A loop aspartate, next to a glycine and a short hydrophobic stretch, marked the target site, which also took in acidic helical residues and a segment near the C-terminus. The target was a three-helix bundle dimerization domain-containing protein from Nocardia, and the binder was an antibody Fv. All structures and binding effects described here were computed, not measured.

Target sequence: MHSPVTSVRPTDLALDQAVALHAAAVRLEDEFDGLVADEAIEQSLRSAYEHVAEHATIDNFLPLLAERYTREWLYALVGQHSDRT

Starting design: VH: QVQLVQSGAEVKKPGASVKVSCKAFGYTFTDYFIHWVRQAPGQGLEWVGWILADSGNTRYAQKFQGRVTMTRDTSISTAYMELSRLRSDDTAVYYCARGPTEKSKLTFAYWGQGTMVTVSS VL: DIQMTQSPSSVSASVGDRVTIACQASQSIMSLLNWYQQRPGKAPQLLIYKASTLHSGVPSRFSGSGSGTDFTLTINSLQPEDFATYYCQQLLIGYITFGGGTKLEIK

Predicted structure:
């Protein structure tokens, strides 16, 4: 029974989660600089966080897990398009 | 306040090279990408590539890979695009462009006036 | 590459008309689409970014909508200065692609 996690919005995030997500966004935006729009990275990271938060009982590692899923998606996106030339 | 000023029109023969400059004013040049976009007469917009002014890192459209080189001189806040082995279908206006903020890297808010490059035999 | 298809390629309209221009992406680009206006002999100008946000100084008669693959630009109450060519641009990936353009002509 997964009851501790509710839907989250930017205004509902604990300060330490918001800080960690911002740092994750900055890392991904630096890694994919000019390859994927920052807006796409930020939207995908938020979606990944919301997904992992729905299934979690504690939140200590959620921003890092969300970052990992987002990075995998970004690699697939970039590899898919670079192969088409 | 932000302004991109390009070098003047060029007339070239097939097989030659052309180097177009784009001088930046009114902002911190090294904080931004500069994109190059061309437009053949009566045709649409075609992206050529980008350069990050700080690192000099580049990305080129596949169509131009091997024929285009983008560089910059940070001491004079100037970006360059050089296109080699010119053909008649390279005849176009070449624009440089920058985003509205340093974070909006793939949006074109500020444009140079354009540089007409004519390739004729 | 992400292909961007605009329709129609040209449209004739009168001052005061309402005009709708379409842009379709070959794959979902979320809401990551820009619109540009280009007057004859001039560089393009940013009109709308991220599908629906008007760039600073753009009149409110312009609006954008859509997400995923299908996007529209609407001009309400067409003005003489709106006769130009309009381009869409995906901004999801750094291999930039534009639509083919829609030329808006005076009737």

Binder residues are labelled heavy or light and numbered sequentially along each chain, not by an antibody scheme. Each mutant was compared with the template, the best design up to that point.

## Mutant 1: heavy position 33

Heavy p.Phe33Tyr altered a CDR-H1 ring that rested against target Asp33 and Gly34. When it was applied, contact with the target was predicted to weaken greatly, and the template was kept. The mutant could not be placed reliably, so its contacts offered no explanation. Possibly there was no room for a hydroxyl at the tip of the rigid ring.

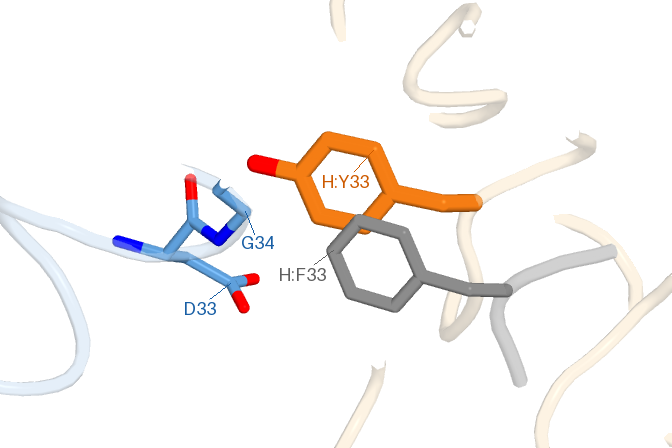
Heavy p.Phe33Tyr beside target Asp33 and Gly34, with the old side chain gray, the new one orange and target residues blue. Throughout, dashed lines are the polar contacts of just the one model drawn; the discussion ignores those that don't recur across predictions.

## Mutant 2: heavy position 52

Heavy p.Leu52Asn replaced a CDR-H2 leucine that only grazed target Asp33. The predicted grip on the target tightened, and this mutant became the template. The asparagine hydrogen-bonded to Asp33, suggesting that an amide suited the carboxylate better than a hydrocarbon did.

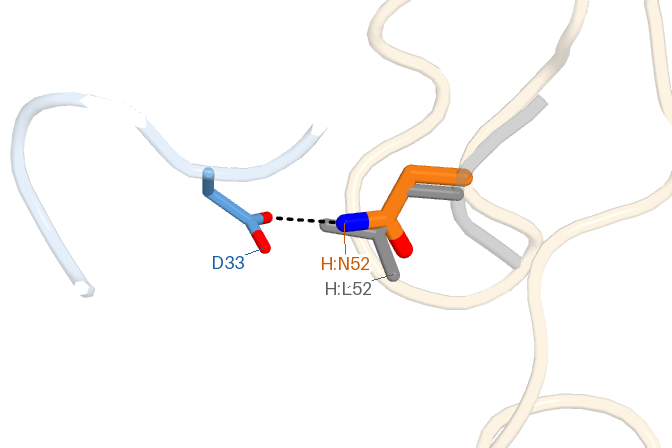
Heavy p.Leu52Asn beside target Asp33.

## Mutant 3: heavy position 59

Heavy p.Arg59Asp removed a CDR-H2 arginine that lay against target Leu35. With it in place, the target was predicted to be engaged far worse than by the template, and the mutation was dropped. No dependable binding arrangement emerged. Aspartate was probably too short to cover Leu35, and its charge may have been unwelcome at an acidic site.

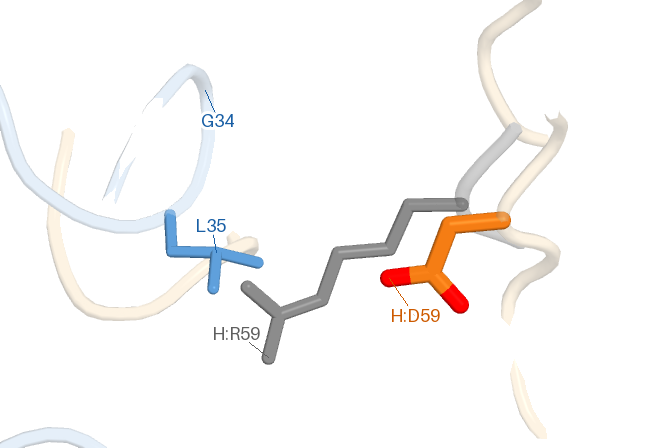
Heavy p.Arg59Asp laid onto the template's pose, with target Gly34 and Leu35.

## Mutant 4: heavy position 105

Heavy p.Lys105Arg exchanged a CDR-H3 lysine that formed a salt bridge with target Asp33. The mutant was expected to bind on par with the template, which stayed. Arginine kept the bridge, but heavy Asn52 lost its hydrogen bond to the same aspartate. The larger cation apparently offered no net advantage.

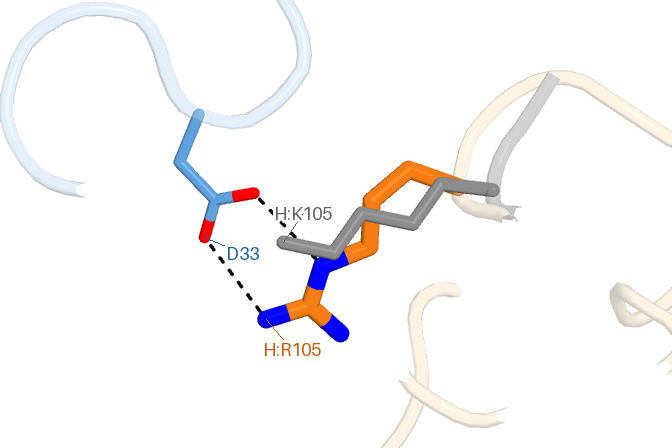
Heavy p.Lys105Arg beside target Asp33.

## Mutant 5: heavy position 103

Heavy p.Lys103Arg changed a CDR-H3 lysine that, in this template, just brushed target Asp38. Modelled binding persisted essentially unchanged, and the lysine was retained. Arginine formed a salt bridge with target Glu42, but such pairs often repay little more than the cost of shedding water, which may have applied here.

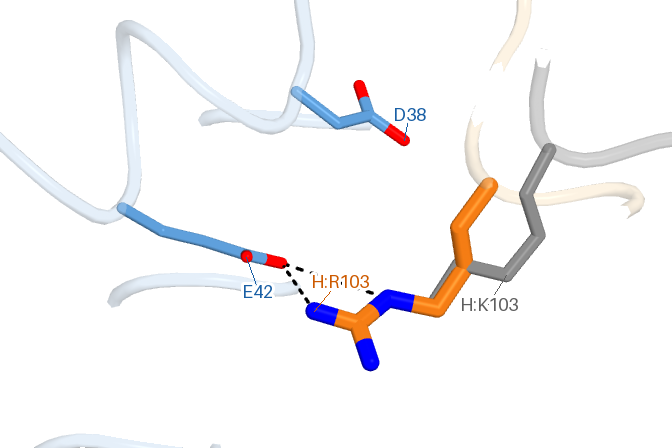
Heavy p.Lys103Arg with target Asp38 and Glu42.

## Mutant 6: light position 27

Light p.Gln27Tyr replaced a CDR-L1 glutamine that scarcely reached target Leu77. The computed grip on the target tightened, and the mutation joined heavy p.Leu52Asn in the template. Tyrosine settled against target Leu77 and His81. Its broad ring probably covered this helical patch better than the flexible, polar glutamine had.

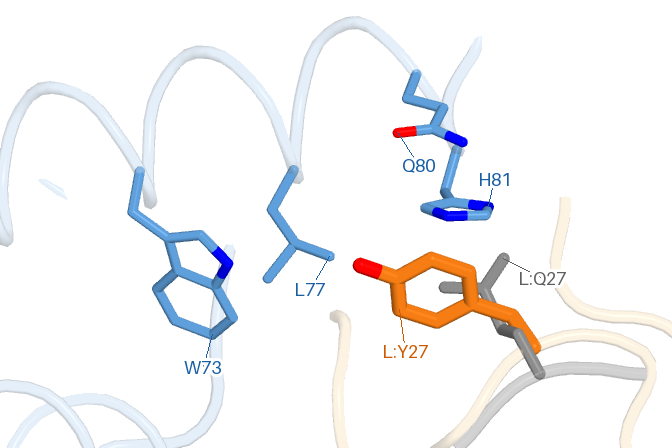
Light p.Gln27Tyr with target Trp73, Leu77, Gln80 and His81.

## Mutant 7: light position 92

Light p.Leu92Met altered a CDR-L3 leucine that leaned on target Leu77 and shared a backbone-to-backbone hydrogen bond with target Ala37. Predicted engagement was far worse than with the template, so the leucine stayed.

Methionine kept both contacts, and light Leu32 gained one with target Glu39. However, the salt bridges from heavy Lys103 to target Glu42 and from heavy Lys105 to target Asp38, both present in this template, were lost. The branched leucine may have helped seat the Fv so that CDR-H3 met its acidic partners.

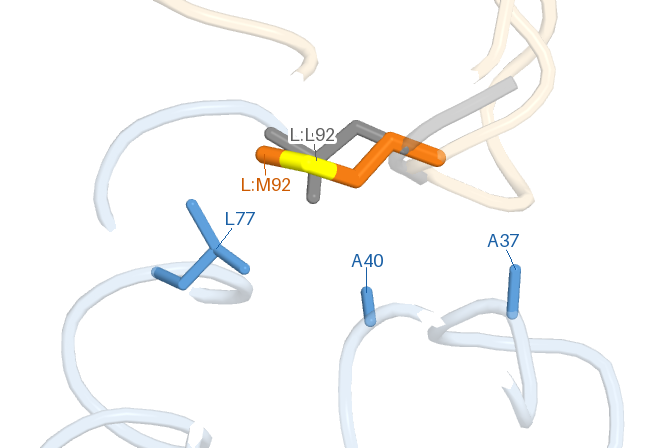
Light p.Leu92Met with target Ala37, Ala40 and Leu77.

## Mutant 8: heavy position 59

Heavy p.Arg59Ala truncated the arginine that covered target Leu35 and now also hydrogen-bonded to target Ser82. The prediction was a much poorer binder than the template, and it was set aside.

Alanine made no lasting contact, and the pose shifted. The bridges from heavy Lys103 to target Glu42 and heavy Lys105 to target Asp38 disappeared, as did a hydrogen bond from light Tyr49 to target Glu39. As with aspartate, losing a long side chain against Leu35 seemed to unsettle the wider interface.

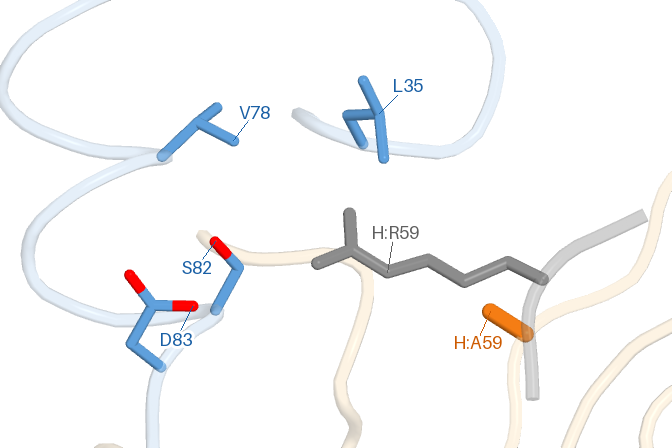
Heavy p.Arg59Ala with target Leu35, Val78, Ser82 and Asp83.

## Mutant 9: light position 91

Light p.Leu91Gly removed a CDR-L3 side chain in marginal contact with target Ala37 and Glu39. When it was applied, binding was predicted to strengthen, and the mutant became the template. Glycine only skimmed Ala37, and light Tyr49 lost its hydrogen bond to Glu39, so the contacts did not explain the gain. Relief of crowding or a freer backbone were possibilities.

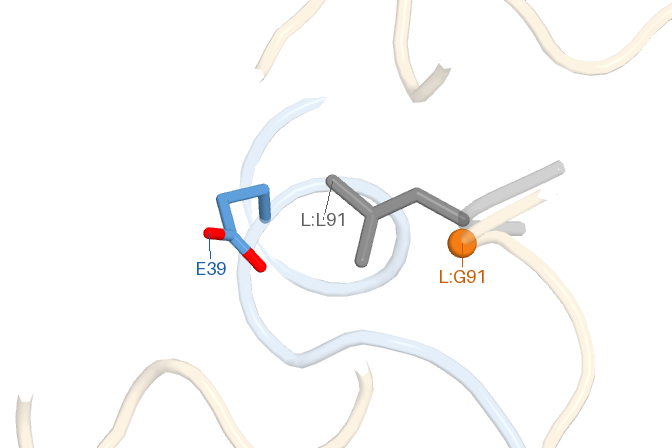
Light p.Leu91Gly beside target Glu39.

## Mutant 10: light position 95

Light p.Tyr95Ile replaced a CDR-L3 tyrosine that lay against target Asp83 and hydrogen-bonded to it. The modelled grip neither tightened nor loosened, and the template was kept. Isoleucine hardly reached Asp83, implying that these contacts near the target's C-terminus contributed little.

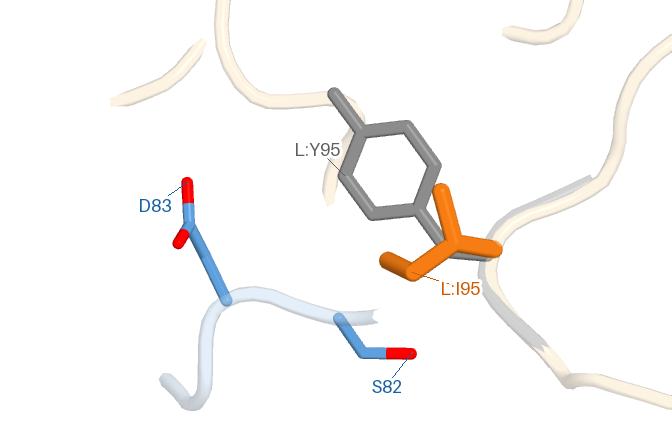
Light p.Tyr95Ile with target Ser82 and Asp83.

## Mutant 11: light position 30

Light p.Met30Trp enlarged a CDR-L1 residue that sat on target Ala40 and Gln43. With it in place, the target was predicted to be engaged about as well as by the template, which stayed.

Tryptophan kept those contacts and added target Trp73. Meanwhile, target Asp83 lost its contacts with light Tyr95 and its unfavorable proximity to light Asp1. These changes may have cancelled out, or each may have mattered little.

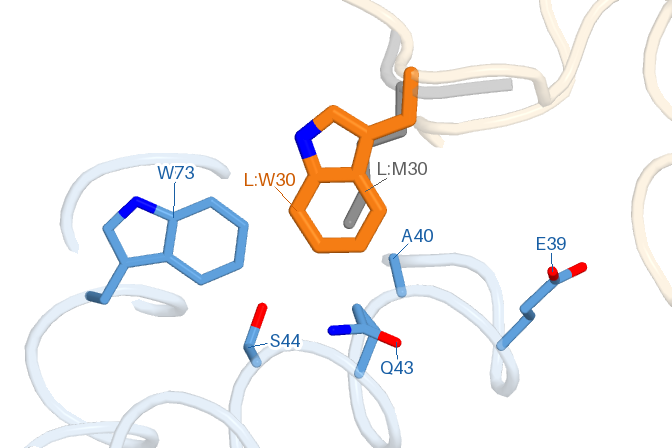
Light p.Met30Trp with target Glu39, Ala40, Gln43, Ser44 and Trp73.

## Mutant 12: heavy position 103

Heavy p.Lys103His replaced a lysine that by now formed salt bridges with target Glu29, Asp38 and Glu42. The mutant was expected to bind much like the template and was not adopted.

Histidine merely brushed target Asp38 and Glu39. Target Asp83 also lost its contact with heavy Gln62, its hydrogen bond with light Tyr95 and its closeness to light Asp1. The lysine's bridges were apparently worth less than their appearance suggested.

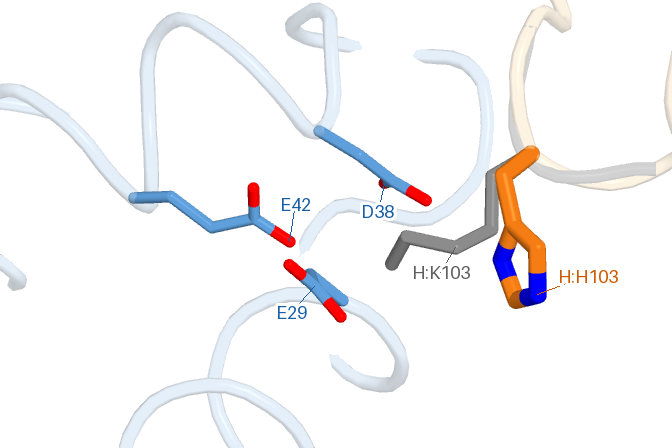
Heavy p.Lys103His with target Glu29, Asp38 and Glu42.

## Mutant 13: heavy position 33

Heavy p.Phe33Lys put a flexible cation in place of the ring against target Asp33 and Gly34. Computed binding remained about the same, and the phenylalanine was retained. Lysine kept both contacts and added a salt bridge to Asp33, while heavy Leu106 came to rest on Gly34. These gains may have offset the loss of the ring.

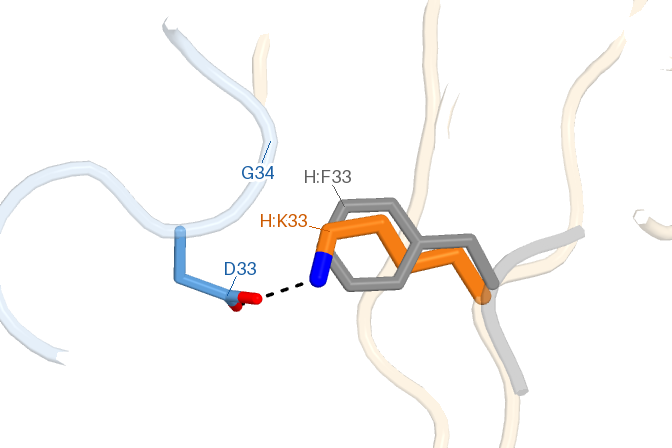
Heavy p.Phe33Lys with target Asp33 and Gly34.

## Mutant 14: heavy position 33

Heavy p.Phe33Leu swapped the same ring over target Asp33 and Gly34 for a smaller hydrophobic group. The predicted grip was neither firmer nor looser, and the template stood. Leucine touched both residues only lightly, so close aromatic packing seemed dispensable. Tyrosine's result therefore more plausibly reflected its hydroxyl, although it had been tested on an earlier template.

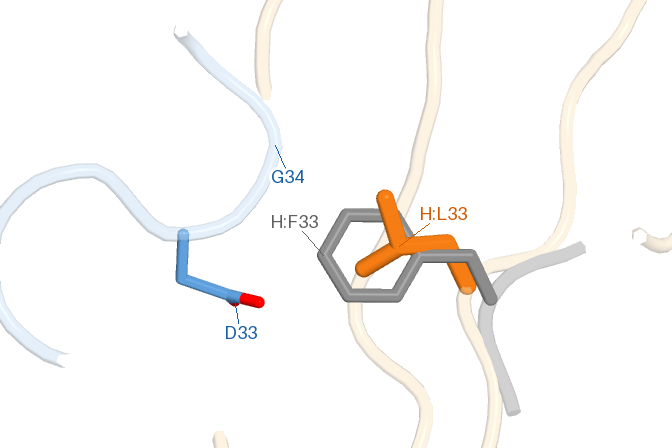
Heavy p.Phe33Leu with target Asp33 and Gly34.

## Mutant 15: heavy position 59

Heavy p.Arg59Met removed the charge from the residue that covered target Leu35 and hydrogen-bonded to target Ser82. Modelled engagement roughly matched that of the template, which was kept.

Methionine still covered Leu35 but made no bond to Ser82, and target Asp83 lost its hydrogen bond with light Tyr95 and its proximity to light Asp1. Set beside aspartate and alanine, this suggested that reaching Leu35 mattered more than positive charge.

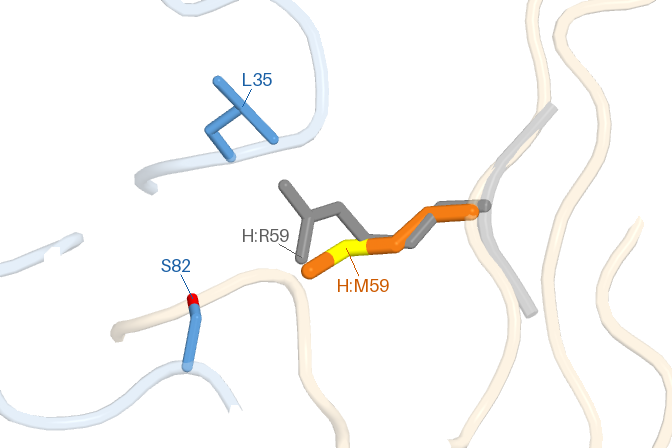
Heavy p.Arg59Met with target Leu35 and Ser82.

## Mutant 16: heavy position 103

Heavy p.Lys103Tyr substituted a neutral ring for the lysine bridging target Glu29, Asp38 and Glu42. The prediction was a binder on par with the template, and the lysine stayed. Tyrosine made only glancing contact with target Asp38 and Glu39. Together with arginine and histidine, it pointed to a tolerant position.

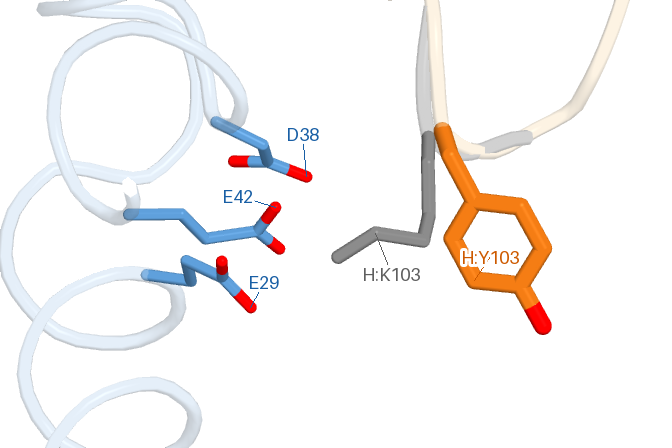
Heavy p.Lys103Tyr with target Glu29, Asp38 and Glu42.

## Mutant 17: light position 95

Light p.Tyr95Arg replaced the tyrosine that rested on target Asp83 and hydrogen-bonded to it. When it was applied, binding was predicted to stay about level, and the template was unchanged. Arginine did not pair with Asp83 and only grazed target His81. As with isoleucine, the Asp83 contacts appeared expendable.

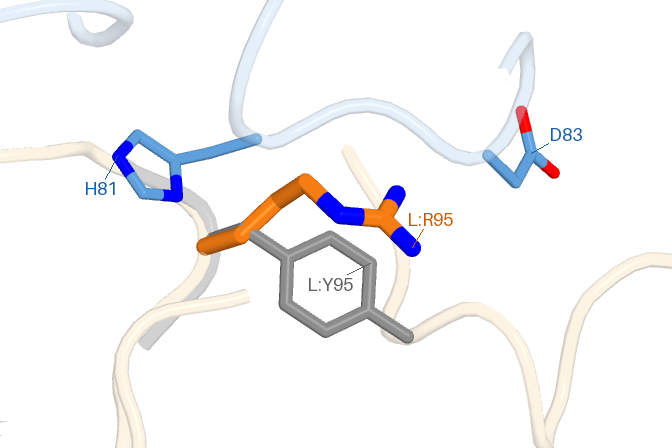
Light p.Tyr95Arg with target His81 and Asp83.

## Final design

The best design was mutant 9, which carried heavy p.Leu52Asn, light p.Gln27Tyr and light p.Leu91Gly. It was predicted to bind far better than the starting design, and its interface was modelled with confidence.

Final sequence: VH: QVQLVQSGAEVKKPGASVKVSCKAFGYTFTDYFIHWVRQAPGQGLEWVGWINADSGNTRYAQKFQGRVTMTRDTSISTAYMELSRLRSDDTAVYYCARGPTEKSKLTFAYWGQGTMVTVSS VL: DIQMTQSPSSVSASVGDRVTIACQASYSIMSLLNWYQQRPGKAPQLLIYKASTLHSGVPSRFSGSGSGTDFTLTINSLQPEDFATYYCQQGLIGYITFGGGTKLEIK

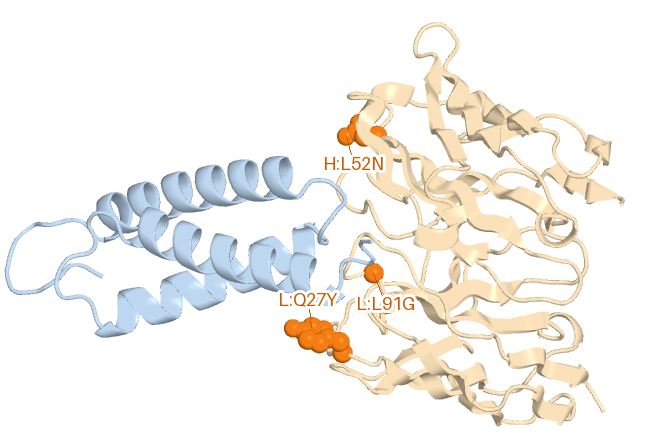
The whole final complex, with the target pale blue, the binder pale orange and side chains that differ from the start as orange spheres.

## What the predictions favored

The interface centered on the target loop from Asp33 to Ala37. Light Leu92 and Gly94 bonded backbone to backbone with target Ala37 and Leu35, respectively, while heavy Trp50 hydrogen-bonded to the backbone of target Gly34. Of these binder residues, only Leu92 was varied.

The predictions favored a hydrogen-bond donor, asparagine, at heavy 52 facing target Asp33, with either lysine or arginine at heavy 105. They also favored a long side chain at heavy 59 against target Leu35, tyrosine at light 27 over target Leu77 and His81, the branched leucine at light 92, and glycine rather than leucine at light 91.

They disfavored short residues at heavy 59, methionine at light 92 and tyrosine at heavy 33, where phenylalanine, lysine and leucine fared alike. Heavy 103, light 30 and light 95 tolerated every replacement tried. Although the site was acidic, no mutant with a new salt bridge improved predicted binding.